Student: The target is large ribosomal subunit protein uL22 from Phycisphaerae: MPYTNVHRGARISPTKVRPVMDLIRSKPIDQADSILRMCKRRAAVYILRALDAARENARSAGDLTSDQMRRLVVSDARVDSGPTMKRFQPKDRGRAHAIKKRTSHITIAVDVK

The starting nanobody, numbered sequentially along its chain, is: QVKLQQSGGGLVQPGGSLRLSCAASESIINALATGWYRQAPGNQRELVATILLFDYIGYADSVKGRFTISRDNAKNTVYLQMNNLEPGDTAVYYCNLQFDGDDDDTIDYWGQGTQVTVSS

The two are predicted to dock like this:
Amino acid sequence: MPYTNVHRGARISPTKVRPVMDLIRSKPIDQADSILRMCKRRAAVYILRALDAARENARSAGDLTSDQMRRLVVSDARVDSGPTMKRFQPKDRGRAHAIKKRTSHITIAVDVK
Amino acid sequence: QVKLQQSGGGLVQPGGSLRLSCAASESIINALATGWYRQAPGNQRELVATILLFDYIGYADSVKGRFTISRDNAKNTVYLQMNNLEPGDTAVYYCNLQFDGDDDDTIDYWGQGTQVTVSS
Repeated sequence: MPYTNVHRGARISPTKVRPVMDLIRSKPIDQADSILRMCKRRAAVYILRALDAARENARSAGDLTSDQMRRLVVSDARVDSGPTMKRFQPKDRGRAHAIKKRTSHITIAVDVK
Repeated sequence: QVKLQQSGGGLVQPGGSLRLSCAASESIINALATGWYRQAPGNQRELVATILLFDYIGYADSVKGRFTISRDNAKNTVYLQMNNLEPGDTAVYYCNLQFDGDDDDTIDYWGQGTQVTVSS
């Protein structure tokens, strides 16, 4: 039974998230955790937060032994587009221009191997 | 432009301890990451320890259990406590401060470097 978390509305585009997801997919959670903490990519911290929450969901459910908790792997790592947010910045003598800030919904699931 | 001022390096015997400091000229409370890198002669600069957003902390395997990173947001200062130093820890240590930039980019600031020498 997988334990899942979704970090909704992460302030990063899905195209920046996907390469980091590829680094951790199917990895043991301790290895994935180490990869994310030492990754210079901005996406890593958002993914790490979802991973940490998924691990905590597994722990709080109370169904796994300590040994099974150590054997958790990243069974799903995917990103979906979230809302695009509009921002206006002053430019060219007070003319504002719209900029679009993409967001992501980051899904991490962990399961016993 | 953020300026980073490093201090605290020097010469120490194996098994000894040093504490590195890195004071920022502006607030660090909203930084994406703060961290320490090191570069020994002939090697590439490597990440040693970092504090990320939401207070996640990462360490290189070679320093886990011996080094501790911390920060004091009121003083805009990042620290690296280095215990049980080994000759292999000899390097120039650089602090790094990373902020959000535009379009999902980041802006990095670097300190001037502090020599740490572990003699045997």

Tutor: Every structure and effect here comes from comparing computed models, and none is measured.

Student: Is the effect of L53R, in CDR2, on affinity positive, negative or null?

Tutor: Positive, by prediction. The leucine only grazes target V45, whereas the arginine rests against it, perhaps because its long stem reaches further. R53 is carried forward.

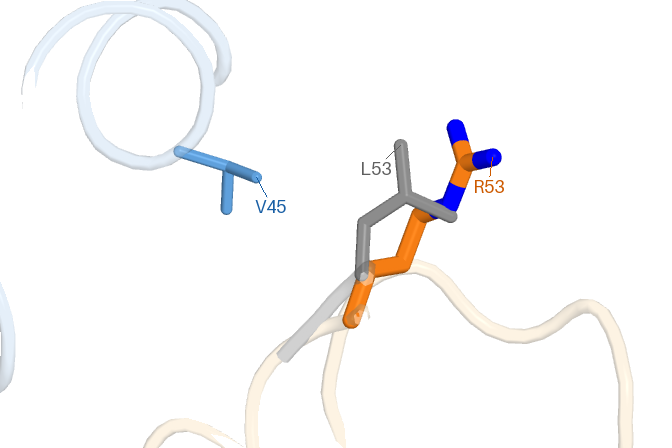
L53R beside target V45, with the old side chain gray, the new one orange and the target blue. These views use one predicted model apiece and draw its polar contacts as dashes; a bond that most other predictions lack is treated as absent in the text.

Student: Where does a variant with Y59V in CDR2 and G101T in CDR3 land relative to the best design so far?

Tutor: Above it in the predictions, so both are kept. Position 59 skims target M38 either way, and binder position 101 has no steady contact before or after. Elsewhere, binder L32 gains packing on V45, D100 packs on R42, and the D102 backbone hydrogen-bonds to target K101, while N96 loses its bond to K40. The benefit may be indirect, and neither replacement can be credited alone.

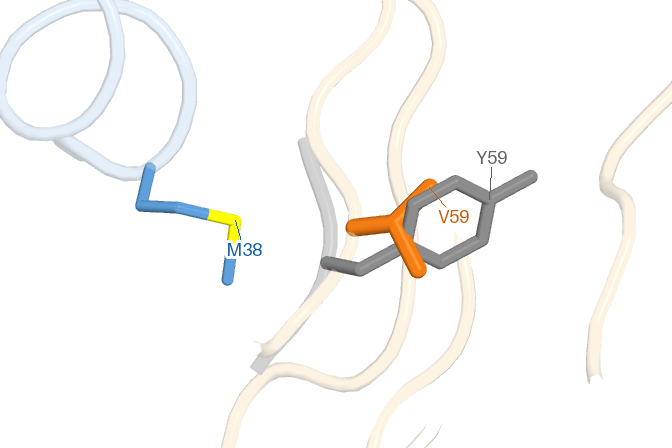
Y59V beside target M38.

Student: What does L32A, in CDR1, do to target engagement?

Tutor: It is predicted to weaken it greatly. The leucine lies against target R42 and V45, and with alanine no reliable binding arrangement emerges. A methyl group is probably too small to fill that space.

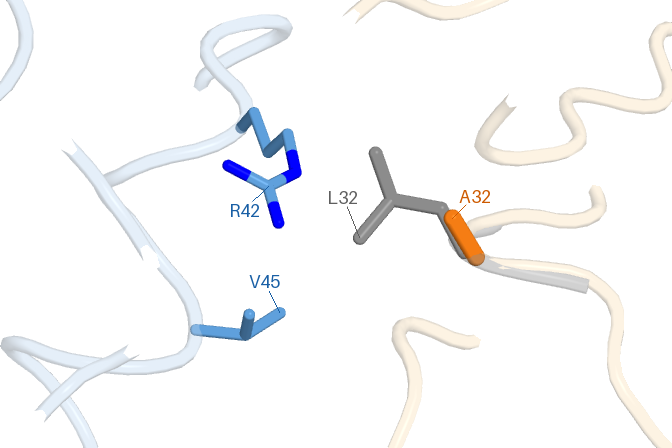
L32A laid onto the earlier design's pose, with target R42 and V45.

Student: How does Y56K, in CDR2, affect affinity?

Tutor: The predicted effect is negative. The tyrosine packs against target R37, L48 and R49 and hydrogen-bonds to D52. Lysine forms a salt bridge with D52, but loses the R49 contact and brings its positive charge close to R37, which may outweigh the new pairing.

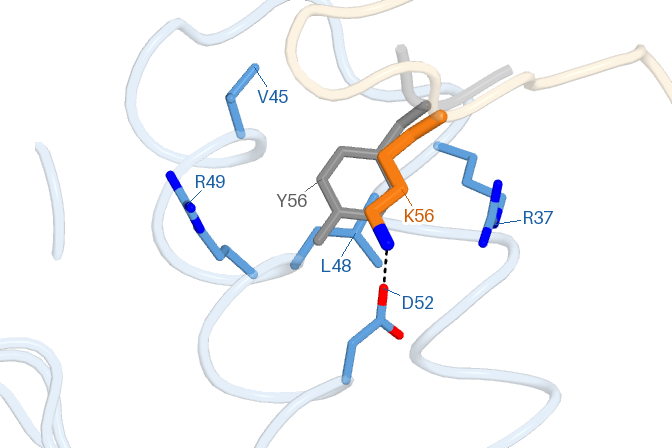
Y56K among target R37, V45, L48, R49 and D52.

Student: Where does L32F land?

Tutor: Far below the best design so far, in the models. The nanobody sits differently, with the phenylalanine against target K16, P19 and R41 instead of R42 and V45. Together with alanine, this suggests a site suited to a medium-sized hydrophobic side chain.

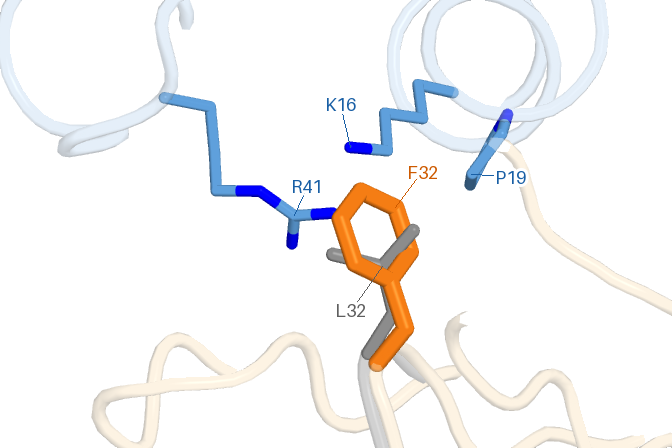
L32F with target K16, P19 and R41, the old binder laid onto the new pose.

Student: What should I expect of engagement with Y56W?

Tutor: Probably much weaker engagement, the prediction says. Tryptophan still packs against target R37, L48 and R49, and against D52 too, but the hydrogen bond to D52 is gone. Tyrosine's particular combination of ring and hydroxyl seems to matter.

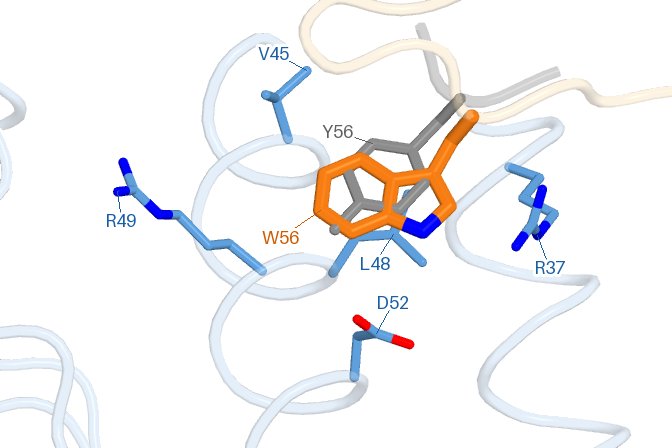
Y56W among target R37, V45, L48, R49 and D52.

Student: Is the effect of I57V, in CDR2, positive, negative or null?

Tutor: About null, as computed, so I57 stays. Both residues hydrogen-bond to target R37 through their backbone, which trimming the side chain leaves intact.

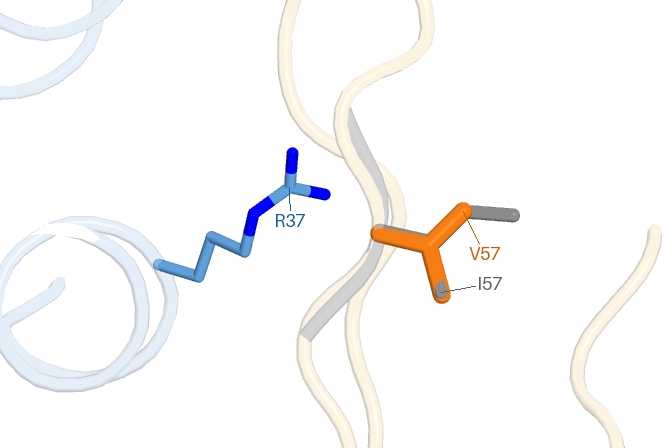
I57V beside target R37.

Student: Where do L52F and R53F together put the design?

Tutor: Far below the best design so far, by prediction. In CDR2, F52 keeps the leucine's contacts with target R37 and V45 and adds K40. F53 packs on R42, V45 and Y46, where the arginine in this model only brushes the last two. Binder Y37 and N96 gain hydrogen bonds to K40, but L32 loses V45 and T106 loses R42. The two rings may crowd their neighbours, though neither can be blamed separately.

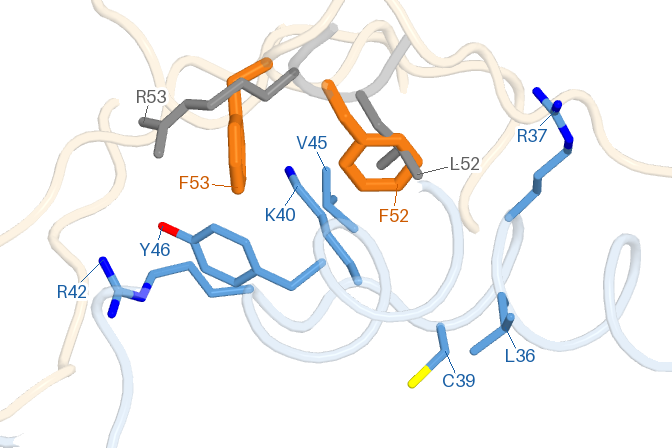
L52F and R53F with target residues including R37, K40, R42, V45 and Y46.

Student: What follows for engagement from F54G in CDR2 with D100E in CDR3?

Tutor: It is expected to weaken. Glycine gives up the ring's packing on target V45 and R49, while glutamate keeps the aspartate's packing and salt bridge with R42. Binder L32 also loses V45, and D104 loses I12 and its bond to the S13 backbone. The missing ring is a plausible cause, but this pair cannot isolate it.

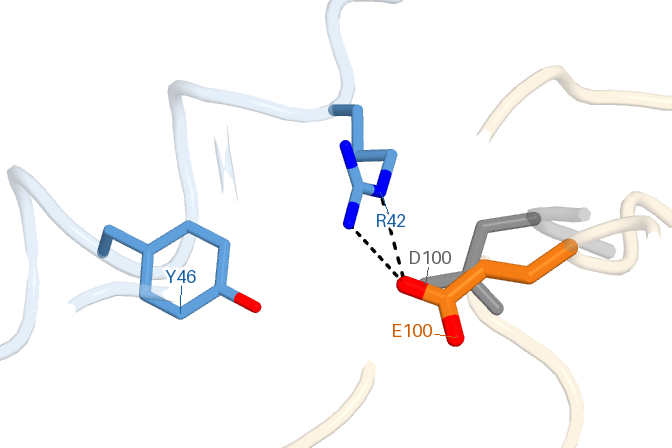
D100E with target R42 and Y46.

Student: What is the effect of F54D on affinity?

Tutor: Strongly negative, in the prediction. The phenylalanine covers target V45 and R49, and with aspartate the model finds no dependable placement for the nanobody. An acid might seem a good partner for R49, but this spot appears to need a broad nonpolar surface.

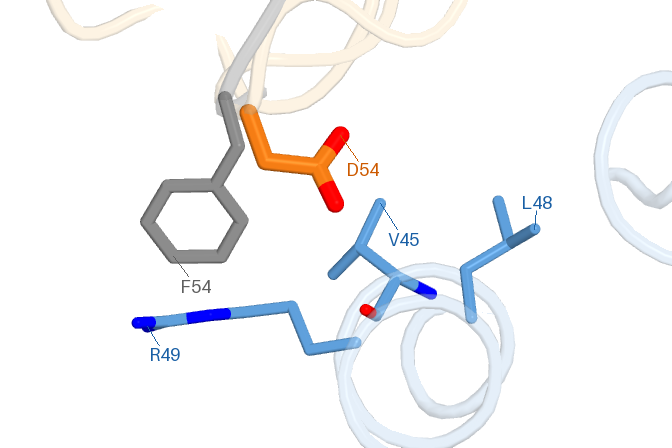
F54D laid onto the earlier design's pose, with target V45, L48 and R49.

Student: Where does D104K, in CDR3, land?

Tutor: Below the best design so far, as modelled. The aspartate packs on target I12, hydrogen-bonds to S13 and K16, and forms a salt bridge with R42. Lysine holds no lasting contact, probably because this positively charged patch repels it.

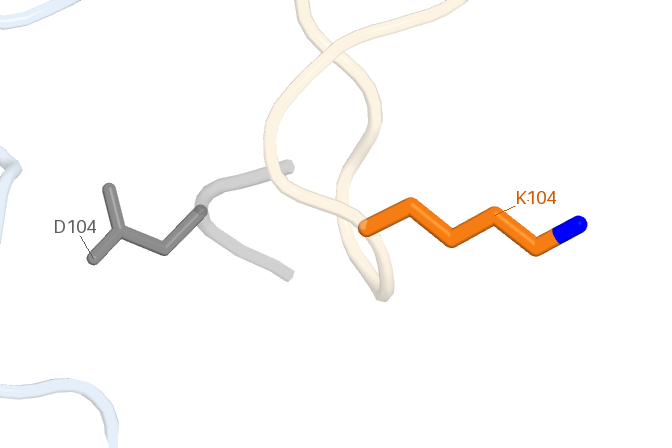
D104K with the old binder laid onto the new pose, and no target residue close enough to draw.

Student: And what does D105T, next door, mean for engagement?

Tutor: Probably no change, going by the prediction, so D105 stays. Either residue only skirts target K16 and R42, so there seems to be little to lose here.

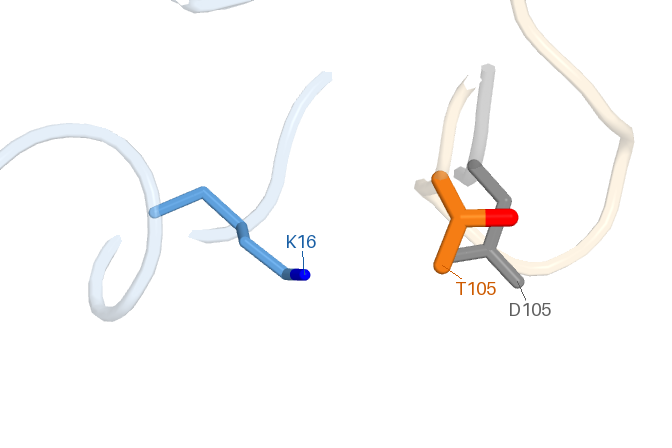
D105T beside target K16.

Student: Is the effect of Q98S, in CDR3, positive, negative or null?

Tutor: Positive, as computed, and S98 is carried forward. Glutamine hardly reaches target K40, whereas serine packs against it and forms a hydrogen bond. Binder A33 and N96 also engage K40, and L32 trades V45 for R41, although D104 loses its bonds to S13. The smaller side chain may let the binder close around the lysine.

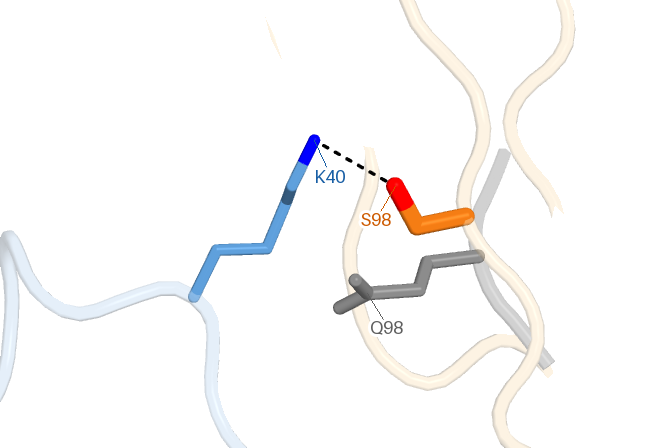
Q98S beside target K40.

Student: Where does S98D land relative to this new best?

Tutor: Far below it, by prediction. Despite its opposite charge, aspartate makes only glancing contact with target K40, losing the serine's bond and packing. Binder L32 lets go of R41, A33 of K40, and the T101 backbone of R42. A small, neutral hydroxyl apparently fits better than either the acid or the longer glutamine.

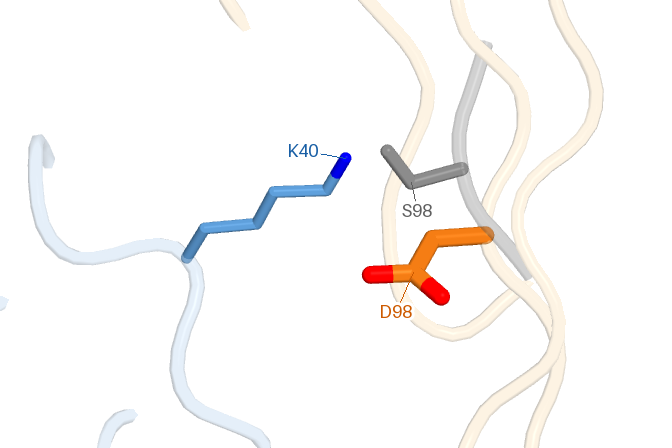
S98D beside target K40.

Student: What do T50R in CDR2 and D108E in CDR3 do to engagement?

Tutor: They are predicted to weaken it. The threonine scarcely meets target R37, while arginine hydrogen-bonds to the C39 backbone. Position 108 keeps its salt bridge with K40. Binder R53 gains a bond to Y46 and D104 regains those to S13, but L32 loses packing on R41, A33 on K40 and L52 on V45. That packing may be worth more than the added bonds, though the two replacements cannot be separated.

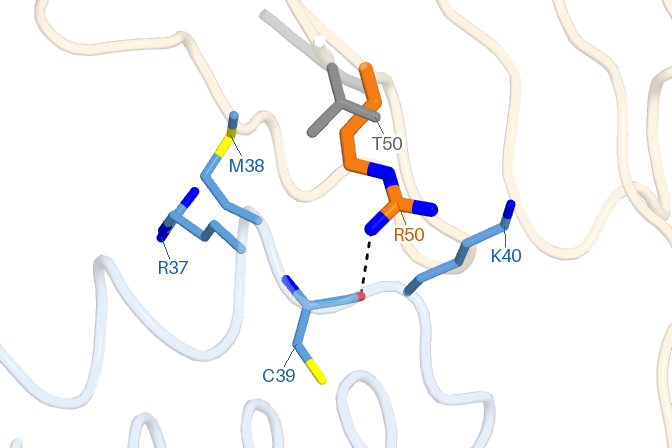
T50R with target R37, M38, C39 and K40.

Student: What is the effect of Y56N with I57Y on affinity?

Tutor: Negative, in the models. Asparagine retains only target L48, giving up R37, R49 and the bond to D52, while Y57 preserves the backbone bond to R37. Binder T50 gains packing on M38, but F54 loses it on R49 and D100 on R42. The result fits the other replacements of Y56, although I57Y may contribute.

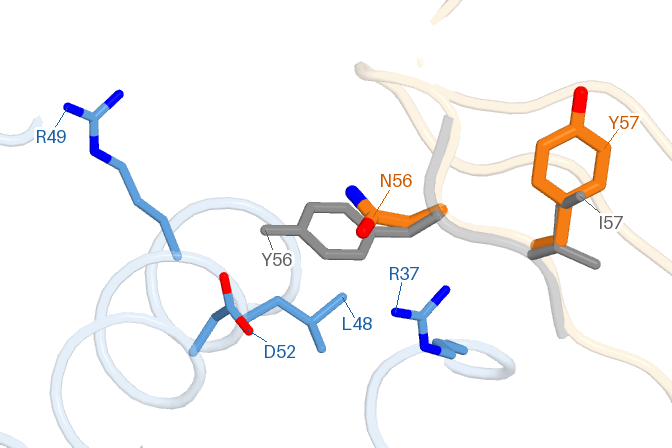
Y56N and I57Y with target R37, L48, R49 and D52.

Student: Where does G58V, in CDR2, land?

Tutor: Far below the best design so far, as predicted. Glycine lightly touches target R37 and M38. Valine packs on R37 and binder D102 gains contact with target K101, but L52 loses V45. These contacts do not readily explain so large a drop, though a branched side chain may disturb the loop.

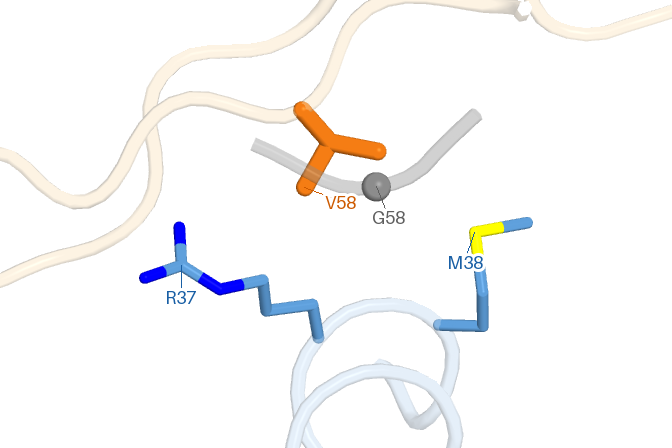
G58V with target R37 and M38.

Student: Which design comes out best overall?

Tutor: The one carrying L53R, Y59V, Q98S and G101T, which is predicted to bind far better than the start, with a confidently modelled interface: QVKLQQSGGGLVQPGGSLRLSCAASESIINALATGWYRQAPGNQRELVATILRFDYIGVADSVKGRFTISRDNAKNTVYLQMNNLEPGDTAVYYCNLSFDTDDDDTIDYWGQGTQVTVSS

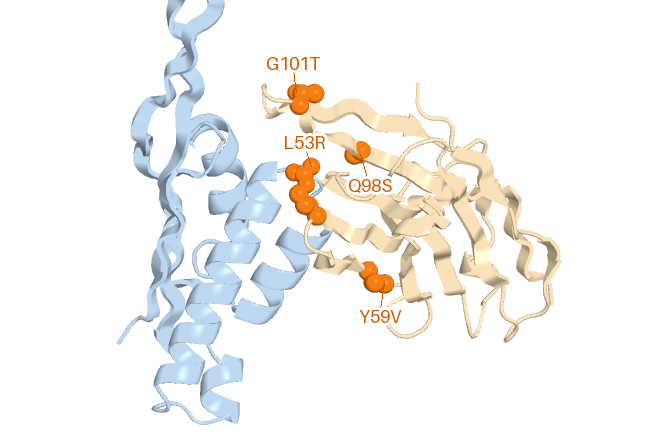
The final complex, with the target pale blue, the binder pale orange and the side chains that differ from the start as orange spheres.

Student: So what does this target want from a binder?

Tutor: The predictions favor close packing along its helical surface, with acidic side chains meeting its lysines and arginines. The packing comes from a medium-sized leucine at binder position 32 against target R41 and R42, L52 and an aromatic F54 over V45, and Y56 across R37, L48 and R49 with its hydroxyl available to D52. Arginine is preferred to leucine at 53. Position 57 bonds through its backbone and accepts isoleucine or valine.

Target K40 is best met by a small, neutral serine at 98, supported by binder A33, N96 and D108. Binder D100 and D104 pair with R42, while D105 can give way to threonine at no apparent cost.

The models argue against alanine or phenylalanine at 32, losing the ring at 54, replacing Y56, adding bulk at 58 or paired rings at 52 and 53, and putting a positive charge at 104. Even on this basic surface, they disfavor an acid at 54 or 98, where fit seems to count for more than charge.